Designing a minibinder against a Sphingomonadales ester cyclase

Target, an ester cyclase from Sphingomonadales: MSRNLPMLGRHLAAENDHDLAGTLATLHPDCEFYDHATQQTWTGHAGAEAHYRQHWQAFDVTVERAAGQISFWQGDDVYVAQAVWRGTHIGEFLGIAPSGRQIEQPFTVFVHFRDGLMVAEEFFYDLASLMQQIGGPGIAALDALPFRNAA

Starting binder: MTRLERLEQALKETSSGVRGAKFQINFHKDALRRSDSGIDKRELRDLIAALKRELPALKRREPRLIIAVANA

Computed backbone of the complex, before any changes:
């Protein structure tokens, strides 16, 4: 068990309360956020604010855990977890108008700590699944993407 | 800042504290149950106990602040 577990608990509590000040207080000033599904990145407390406001306004989202999902620490400084975003599509997300539909999106996260603060988060998930849930672009649109045609 | 604004801010902070303490208690209890290698269960139990000691005061304060806001 990492010595950073109490700080992780404080961060998740603040994040699920949509408490920006409380969430930022757990983040290193040099923090970085990587969404590997959308290819978005955010840097610093200003970037973190933009990341959280995007997701809170779009989905009224909470991070939850389902039974059987795995979590562990890689040493003291990296937390790896399966989790679920749950919410309702109430605001614009990546150009997609709010659909009013509920979302349930499994994801994997890597949370990095430095100096007792969170310094990075990396998110991995199935963007096609999220798009289908909210009425966004379907699989045919993904087939038009350059990486789908690279061989 | 007006009296109403001060009471509303105090209520907001107290309510957030109640939700945050409840969340953290459950989060750390789940960590204790998972029994991952390298867990210091004594330290984790002490953290849970500290949160449980803090929560009743917040829960008593919250309804008093709700009333104070309504009367301001």
């Amino acid at each position: 068990m990492s010595r950073n577990l109490p700080m992780l608990g404080r961060h998740l509590a603040a994040e699920n309360d949509h408490d920006l000040a409380g969430t930022l207080a757990t983040l290193h000033p040099d923090c970085e956020f990587y969404d590997h599904a959308t290819q978005q990145t955010w840097t610093g407390h200003a970037g973190a604010e933009a990341h959280y406001r995007q997701h809170w306004q779009a989905f009224d989202v909470t991070v939850e855990r389902a039974a059987g999902q795995i979590s562990f620490w890689q040493g003291d400084d990296v937390y790896v977890a399966q989790a679920v975003w749950r919410g309702t599509h109430i605001g614009e997300f990546l150009g997609i108008a709010p659909s009013g539909r509920q979302i349930e999106q499994p994801f994997t996260v890597f949370v990095h700590f430095r100096d007792g603060l969170m310094v990075a988060e990396e998110f991995f998930y199935d963007l096609a699944s999220l798009m289908q849930q909210i009425g966004g672009p379907g699989i045919a649109a993904l087939d038009a993407l350059p990486f789908r045609n690279a061989a | 800042m007006t009296r109403l604004e001060r009471l509303e801010q105090a209520l907001k902070e107290t309510s957030s504290g109640v939700r945050g303490a409840k969340f953290q208690i459950n989060f750390h209890k789940d960590a204790l149950r998972r029994s991952d290698s390298g867990i210091d269960k004594r330290e984790l139990r002490d953290l849970i106990a500290a949160l449980k000691r803090e929560l009743p005061a917040l829960k008593r304060r919250e309804p008093r602040l709700i009333i104070a806001v309504a009367n301001a």

All structures here are computer models, and every effect on binding is predicted from them rather than measured.

1. The first candidate is Gln24Asp. In the starting design, which serves as the baseline, Gln24 lies in the binder's first helix and rests against target Gly9, Arg10 and Ala13. Predicted affinity falls sharply, and the model finds no reliable placement for the binder. An acid near Arg10 might look attractive, but aspartate is one carbon shorter than glutamine and costly to strip of water, so it probably covers this patch poorly. The mutation is dropped.

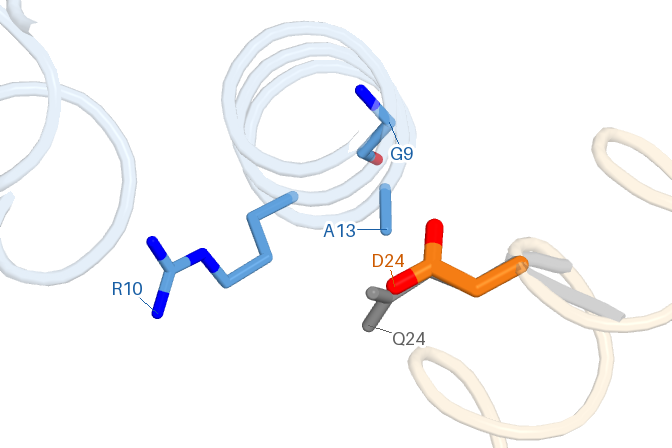
Gln24Asp overlaid on the baseline pose near target Gly9, Arg10 and Ala13, with the old side chain in gray, the new one in orange and target residues in blue. Only one of the repeated predictions is pictured each time, with dashes for its possible hydrogen bonds; some don't hold up in repeat predictions, and the text doesn't count them.

2. Next comes Gln24Asp + Asp36His + Ile39Val. Gln24 sits on the patch just described, the binder's loop residue Asp36 has no lasting contact, and Ile39, in the second helix, touches target Met1. Computed binding comes out much weaker than for the baseline, again without a trustworthy pose. Gln24Asp does this on its own, so we learn little about its two companions. None is kept.

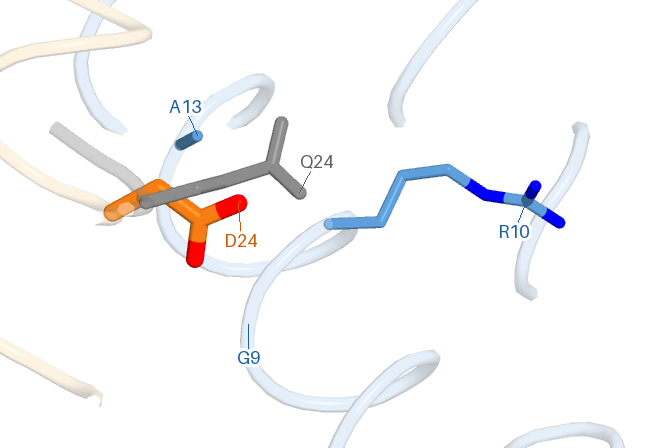
Gln24Asp with target Gly9, Arg10 and Ala13.

3. Ile39Leu changes the branching of the binder side chain that leans on target Met1. This candidate is predicted to outperform the baseline. Leu39 has no persistent contact with the target, but the binder's Asp40 gains a hydrogen bond to the backbone of Met1. Leucine generally suits a helix better than isoleucine does, so the benefit may be indirect, through a better-positioned second helix. Ile39Leu enters the baseline.

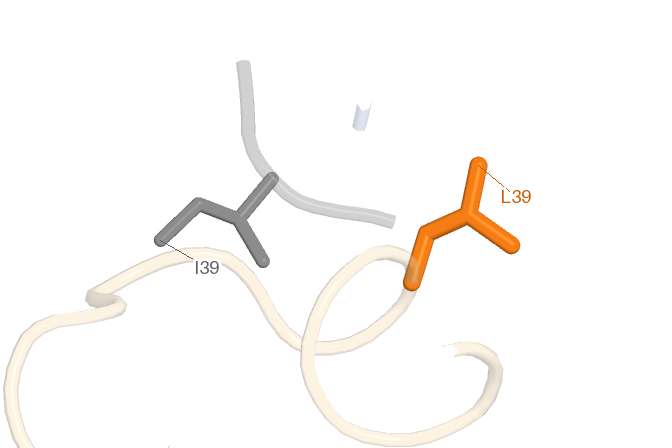
Ile39Leu with the old binder overlaid on the new pose, and no target residue near enough to draw.

4. Leu44Phe enlarges another second-helix residue that contacts target Met1. The prediction is for much looser binding than the baseline's. Phe44 reaches target Leu5 and Pro6 as well as Met1, and the binder's Ala31 now meets Leu5, while its Glu43 loses Met1. These contacts do not readily explain so large a loss, although the rigid ring may crowd the fit. Touching more of the target is no guarantee of improvement, and Leu44 stays.

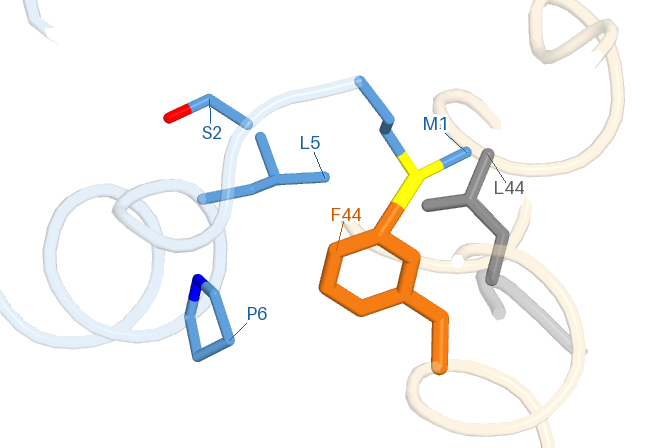
Leu44Phe with target Met1, Ser2, Leu5 and Pro6.

5. Phe27Met replaces a ring in the binder's first helix that lies across target Leu5, Leu8, Gly9 and Leu12. So edited, the binder is expected to bind far less strongly, and no dependable pose emerges. Glycine has no side chain, so Gly9 presumably leaves a hollow among the three leucines. A broad, flat ring could fill it in a way that slender, flexible methionine cannot. Phe27 is retained.

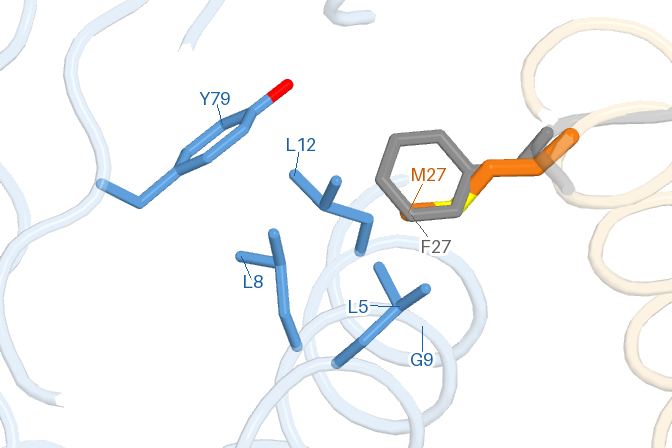
Phe27Met with target Leu5, Leu8, Gly9, Leu12 and Tyr79.

6. Gly20Gln adds a side chain to the first helix where the binder only grazes target Ala13. With it installed, the model yields a far superior binder. Gln20 lies against target Ala13, Ala14 and Asp17 and forms a hydrogen bond with Asp19. The likely reason is that its stem covers the small alanines while its amide finds a polar partner beyond them. Replacing glycine may also steady the helix. Gly20Gln joins Ile39Leu in the baseline.

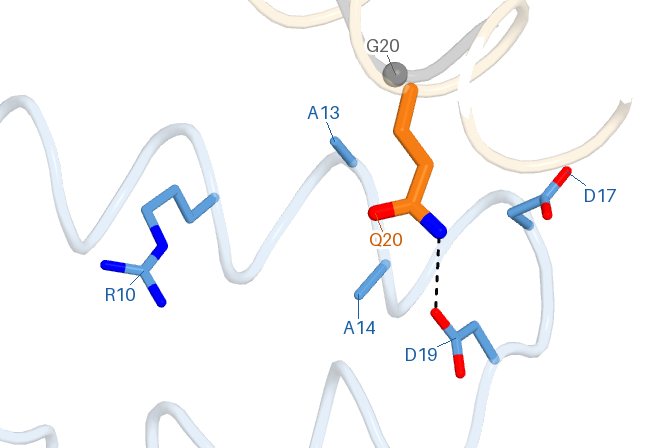
Gly20Gln with target Arg10, Ala13, Ala14, Asp17 and Asp19.

7. Consider Phe23Leu + Arg34Glu + Asp40Glu. The binder's Phe23 covers target Leu12, Ala13 and Asn16, Arg34 sits near the similarly charged target Arg65, and Asp40 touches Met1 and hydrogen-bonds to its backbone. Modelled affinity drops steeply relative to the baseline. Leu23 reaches only Ala13, Glu34 finds no stable partner, and Glu40 touches Met1 without the hydrogen bond. The salt bridge between binder Asp30 and target Arg65 also disappears, although Gln20 gains a hydrogen bond to target Asp17. Lost ring coverage and lost polar links are both plausible causes, and we cannot separate them. All three mutations are discarded.

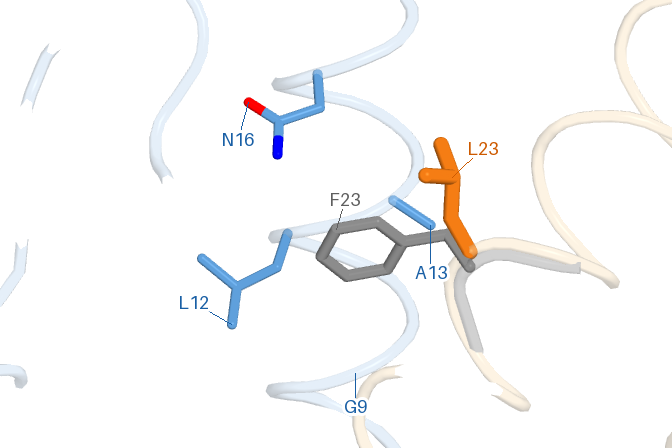
Phe23Leu with target Gly9, Leu12, Ala13 and Asn16.

8. His28Phe alters a first-helix residue whose ring contacts target Leu5. Predicted binding comes out about equal to the baseline's. Phe28 extends the contact to target Pro6 and Gly9. This nonpolar patch seems to accept either ring, and the wider coverage brings no clear gain by itself. The baseline keeps His28.

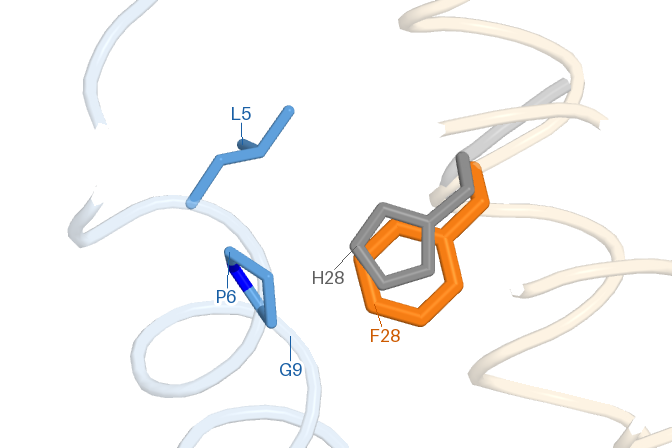
His28Phe with target Leu5, Pro6 and Gly9.

9. Gln20Trp + Gln24Glu + Phe27Met changes three positions along one face of the binder's first helix. Gln20 spans target Ala13, Ala14, Asp17 and Asp19; Gln24 meets Gly9, Arg10 and Ala13; and Phe27 covers Leu5, Leu8, Gly9 and Leu12. In the model this candidate badly underperforms the baseline and has no convincing pose. Phe27Met alone had the same effect in candidate 5 and could account for it, so tryptophan and glutamate cannot be judged individually. Nothing is carried forward.

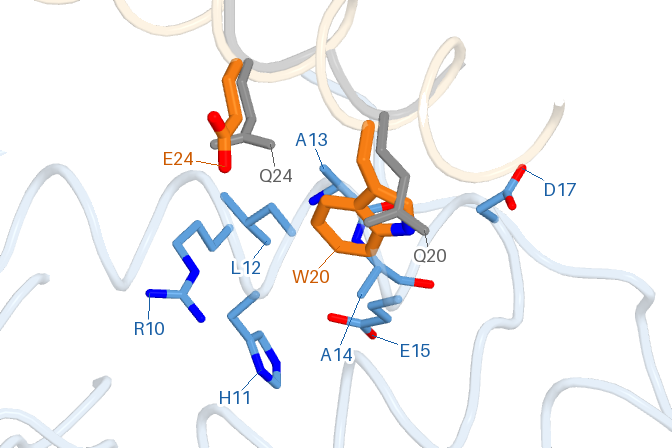
Gln20Trp + Gln24Glu overlaid on the baseline pose, with the target stretch from Arg10 to Glu15 and Asp17.

10. Leu47Arg puts a charge in the second helix where the binder rests on target Pro6. The complex is predicted to be much looser than the baseline's. Arg47 still touches Pro6 and Gln20 gains a hydrogen bond to target Asp17, but the binder's His28 loses target Leu5. A long, charged side chain probably sits poorly on this nonpolar surface and disturbs the neighboring packing. Leu47 stays.

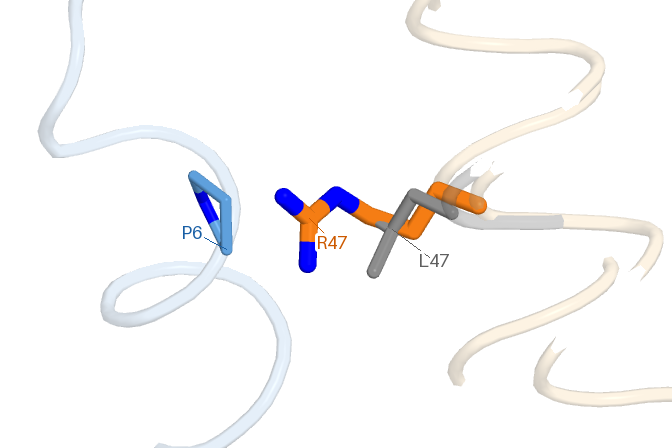
Leu47Arg with target Pro6.

11. We turn to Gly17Ala + Gln24Arg + Lys52Arg. The binder's Gly17, in the first helix, and Lys52, in the second, have no regular target contacts, while Gln24 meets target Gly9, Arg10 and Ala13. The edited binder is expected to bind about as strongly as the baseline. Ala17 and Arg52 likewise make no steady contact. Arg24 loses Gly9 but still lies against Arg10 and Ala13, despite sharing a positive charge with Arg10. Together with candidate 1, this suggests that position 24 depends more on a long stem than on charge pairing, though the other mutations could mask a cost. The baseline is unchanged.

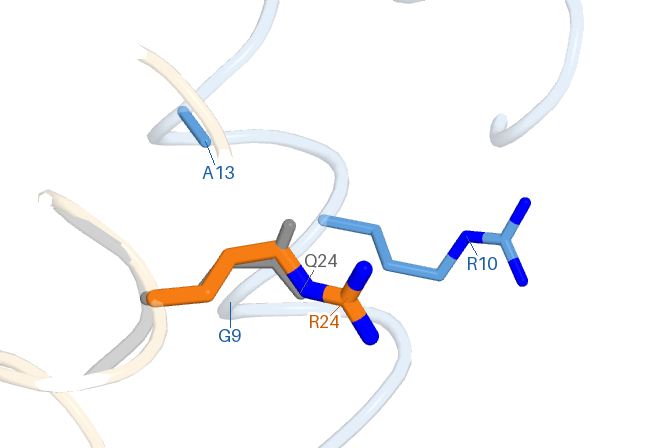
Gln24Arg with target Gly9, Arg10 and Ala13.

12. Phe27Leu tests a branched hydrophobic side chain in place of the binder's ring over target Leu5, Leu8, Gly9 and Leu12. The model gives a far inferior binder that it cannot place with confidence. As with methionine, hydrophobicity alone appears insufficient, which points to the size and flatness of the ring. Phe27 remains.

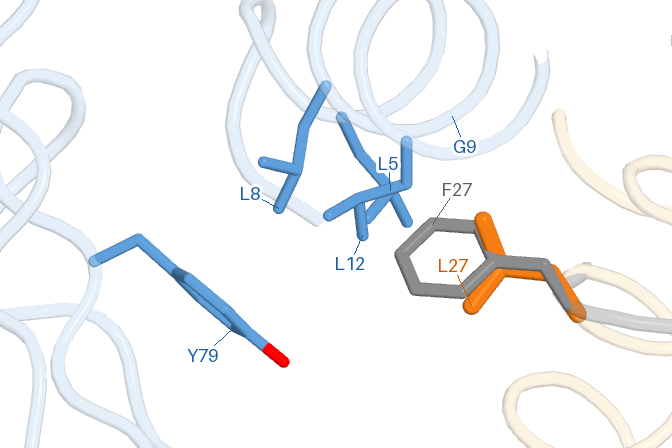
Phe27Leu overlaid on the baseline pose, with target Leu5, Leu8, Gly9, Leu12 and Tyr79.

13. Glu62Gln removes a charge from a second-helix position that has no sustained contact with the target. Computed affinity is essentially maintained. Gln62 makes no such contact either, which probably explains why the change matters so little. It is not adopted.

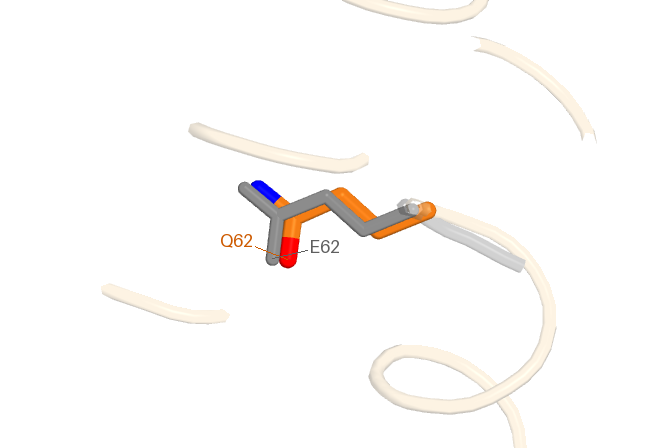
Glu62Gln, with no target residue near enough to draw.

14. In Ser16Gly + His28Asn + Glu43Ile, each original residue has a partner. The binder's Ser16 hydrogen-bonds to target Asp17, His28 touches Leu5, and Glu43 touches Met1. Predicted binding comes out far weaker than for the baseline, and the pose is uncertain. Glycine removes the hydroxyl, asparagine removes the ring, and isoleucine changes the shape and charge beside Met1. Any of these could contribute, and the set is rejected.

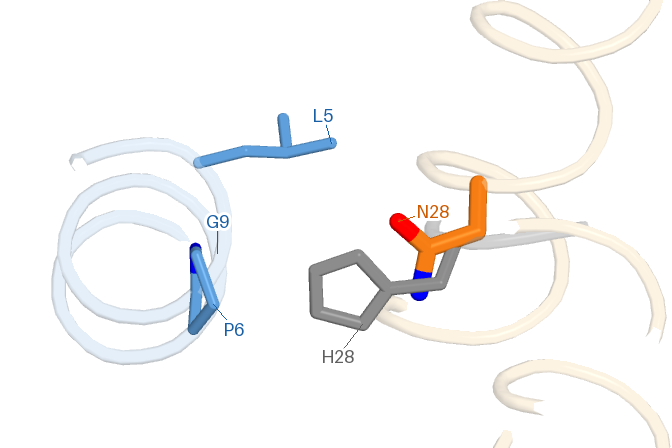
His28Asn with target Leu5, Pro6 and Gly9.

15. Phe27Met returns, now on a baseline containing Gln20, with the binder's Phe27 still covering target Leu5, Leu8, Gly9 and Leu12. The candidate is predicted to fall far short of the baseline. The binder shifts on the target, Met27 holds no consistent contact, and binder Asp30 and Arg34 both lose their interactions with target Arg65. The ring apparently helps fix the whole binder's position, a role Gln20 cannot take over. Phe27 is kept.

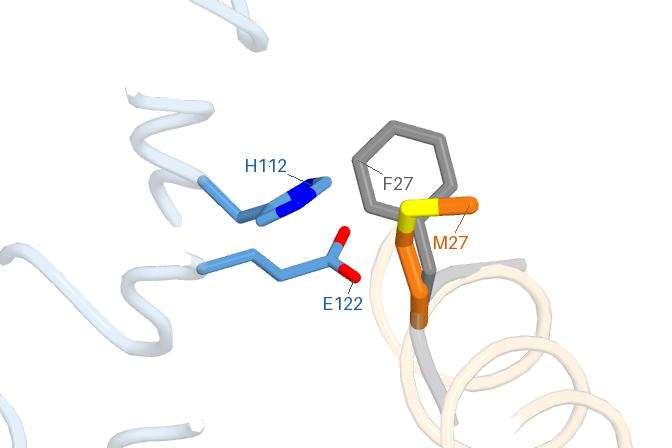
Phe27Met with the old binder overlaid on the new pose, near target His112 and Glu122.

16. Now take His28Phe + Ser35Thr + Pro56Arg. His28 touches target Leu5, whereas the binder's Ser35, in the loop, and Pro56, in the second helix, have no lasting target contacts. The prediction is for tighter binding than the baseline's. Phe28 again covers target Leu5, Pro6 and Gly9, while Thr35 and Arg56 form no steady contacts. Since His28Phe alone made little difference in candidate 8, the gain seems to require at least one of the other mutations. Replacing proline could regularize the second helix, but the contacts do not settle the cause. All three enter the baseline.

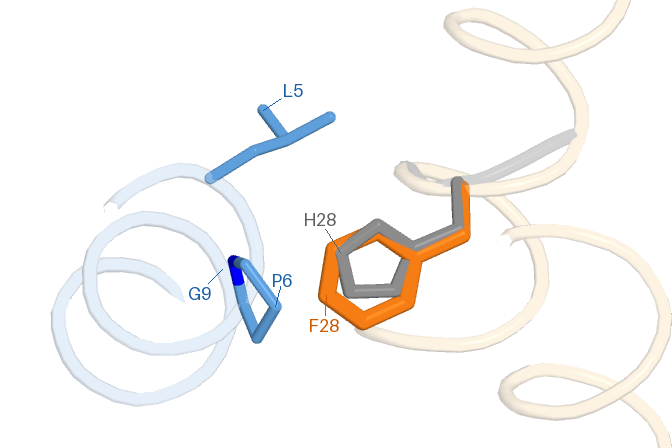
His28Phe with target Leu5, Pro6 and Gly9.

17. Gln20Met substitutes a nonpolar side chain of similar length for the binder residue that covers target Ala13, Ala14 and Asp17 and hydrogen-bonds to Asp19. This binder is expected to bind less strongly than the baseline. Met20 preserves all three packing contacts but lacks the hydrogen bond. We can infer that the amide contributes something beyond filling space, and Gln20 stays.

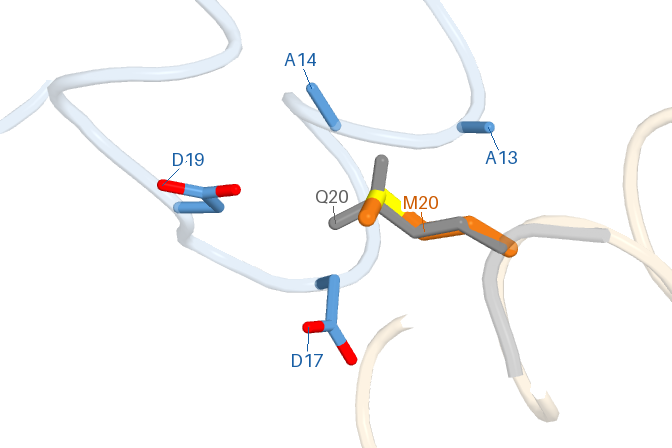
Gln20Met with target Ala13, Ala14, Asp17 and Asp19.

18. Asp30Ile replaces the first-helix acid that forms a salt bridge with target Arg65. The model gives a roughly equivalent binder. Ile30 only brushes Arg65, and the binder's Arg34 gains a hydrogen bond to target Ser71. Either the salt bridge is worth little or the new bond offsets its loss. Asp30 is retained.

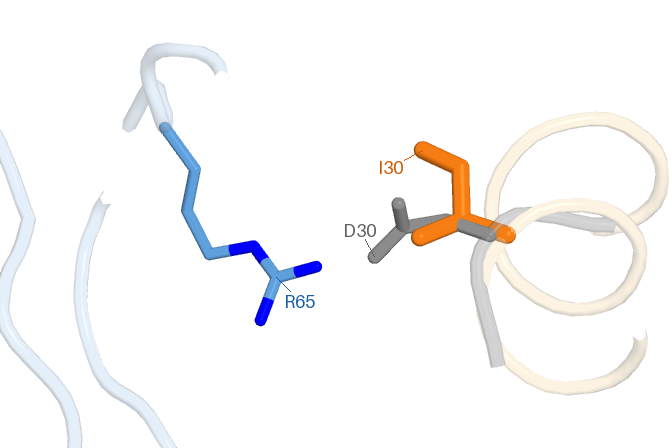
Asp30Ile with target Arg65.

The best design overall is candidate 16, which carries Gly20Gln + His28Phe + Ser35Thr + Ile39Leu + Pro56Arg. It is predicted to bind far better than the starting design, and its interface is modelled with confidence.

Final binder: MTRLERLEQALKETSSGVRQAKFQINFFKDALRRTDSGLDKRELRDLIAALKRELRALKRREPRLIIAVANA

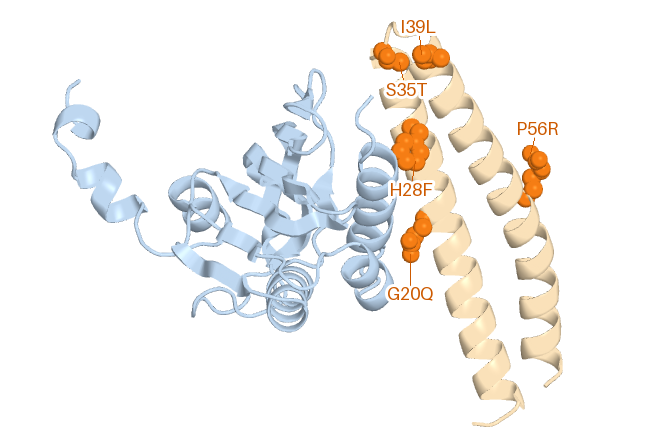
The final complex, with the target in pale blue, the binder in pale orange and side chains that differ from the start as orange spheres.

For this target, the predictions favor a binder helix laid along the target's N-terminal helix. The clearest requirement is the ring of Phe27 over target Leu5, Leu8, Gly9 and Leu12, where neither methionine nor leucine substitutes. Phe23 flanks it over target Leu12, Ala13 and Asn16, though that residue was never varied alone. On the other side, position 28 accepts histidine or phenylalanine against target Leu5.

Toward the acidic end of the site, the predictions favor glutamine at binder position 20, long enough to cover target Ala13 and Ala14 and polar enough to bond with Asp19. Binder Ser16 and Arg19 engage target Asp17 nearby. Position 24 appears to need a long side chain, with glutamine retained and arginine tolerated in combination. In the second helix, the models prefer leucine at 39, 44 and 47, with Asp40, Glu43 and Leu44 meeting target Met1 and Leu47 meeting Pro6. The salt bridge from binder Asp30 to target Arg65 looks replaceable.

The predictions argue against giving up the ring at binder position 27, using glycine or methionine at 20, placing aspartate at 24, enlarging 44 to phenylalanine, or putting arginine at 47.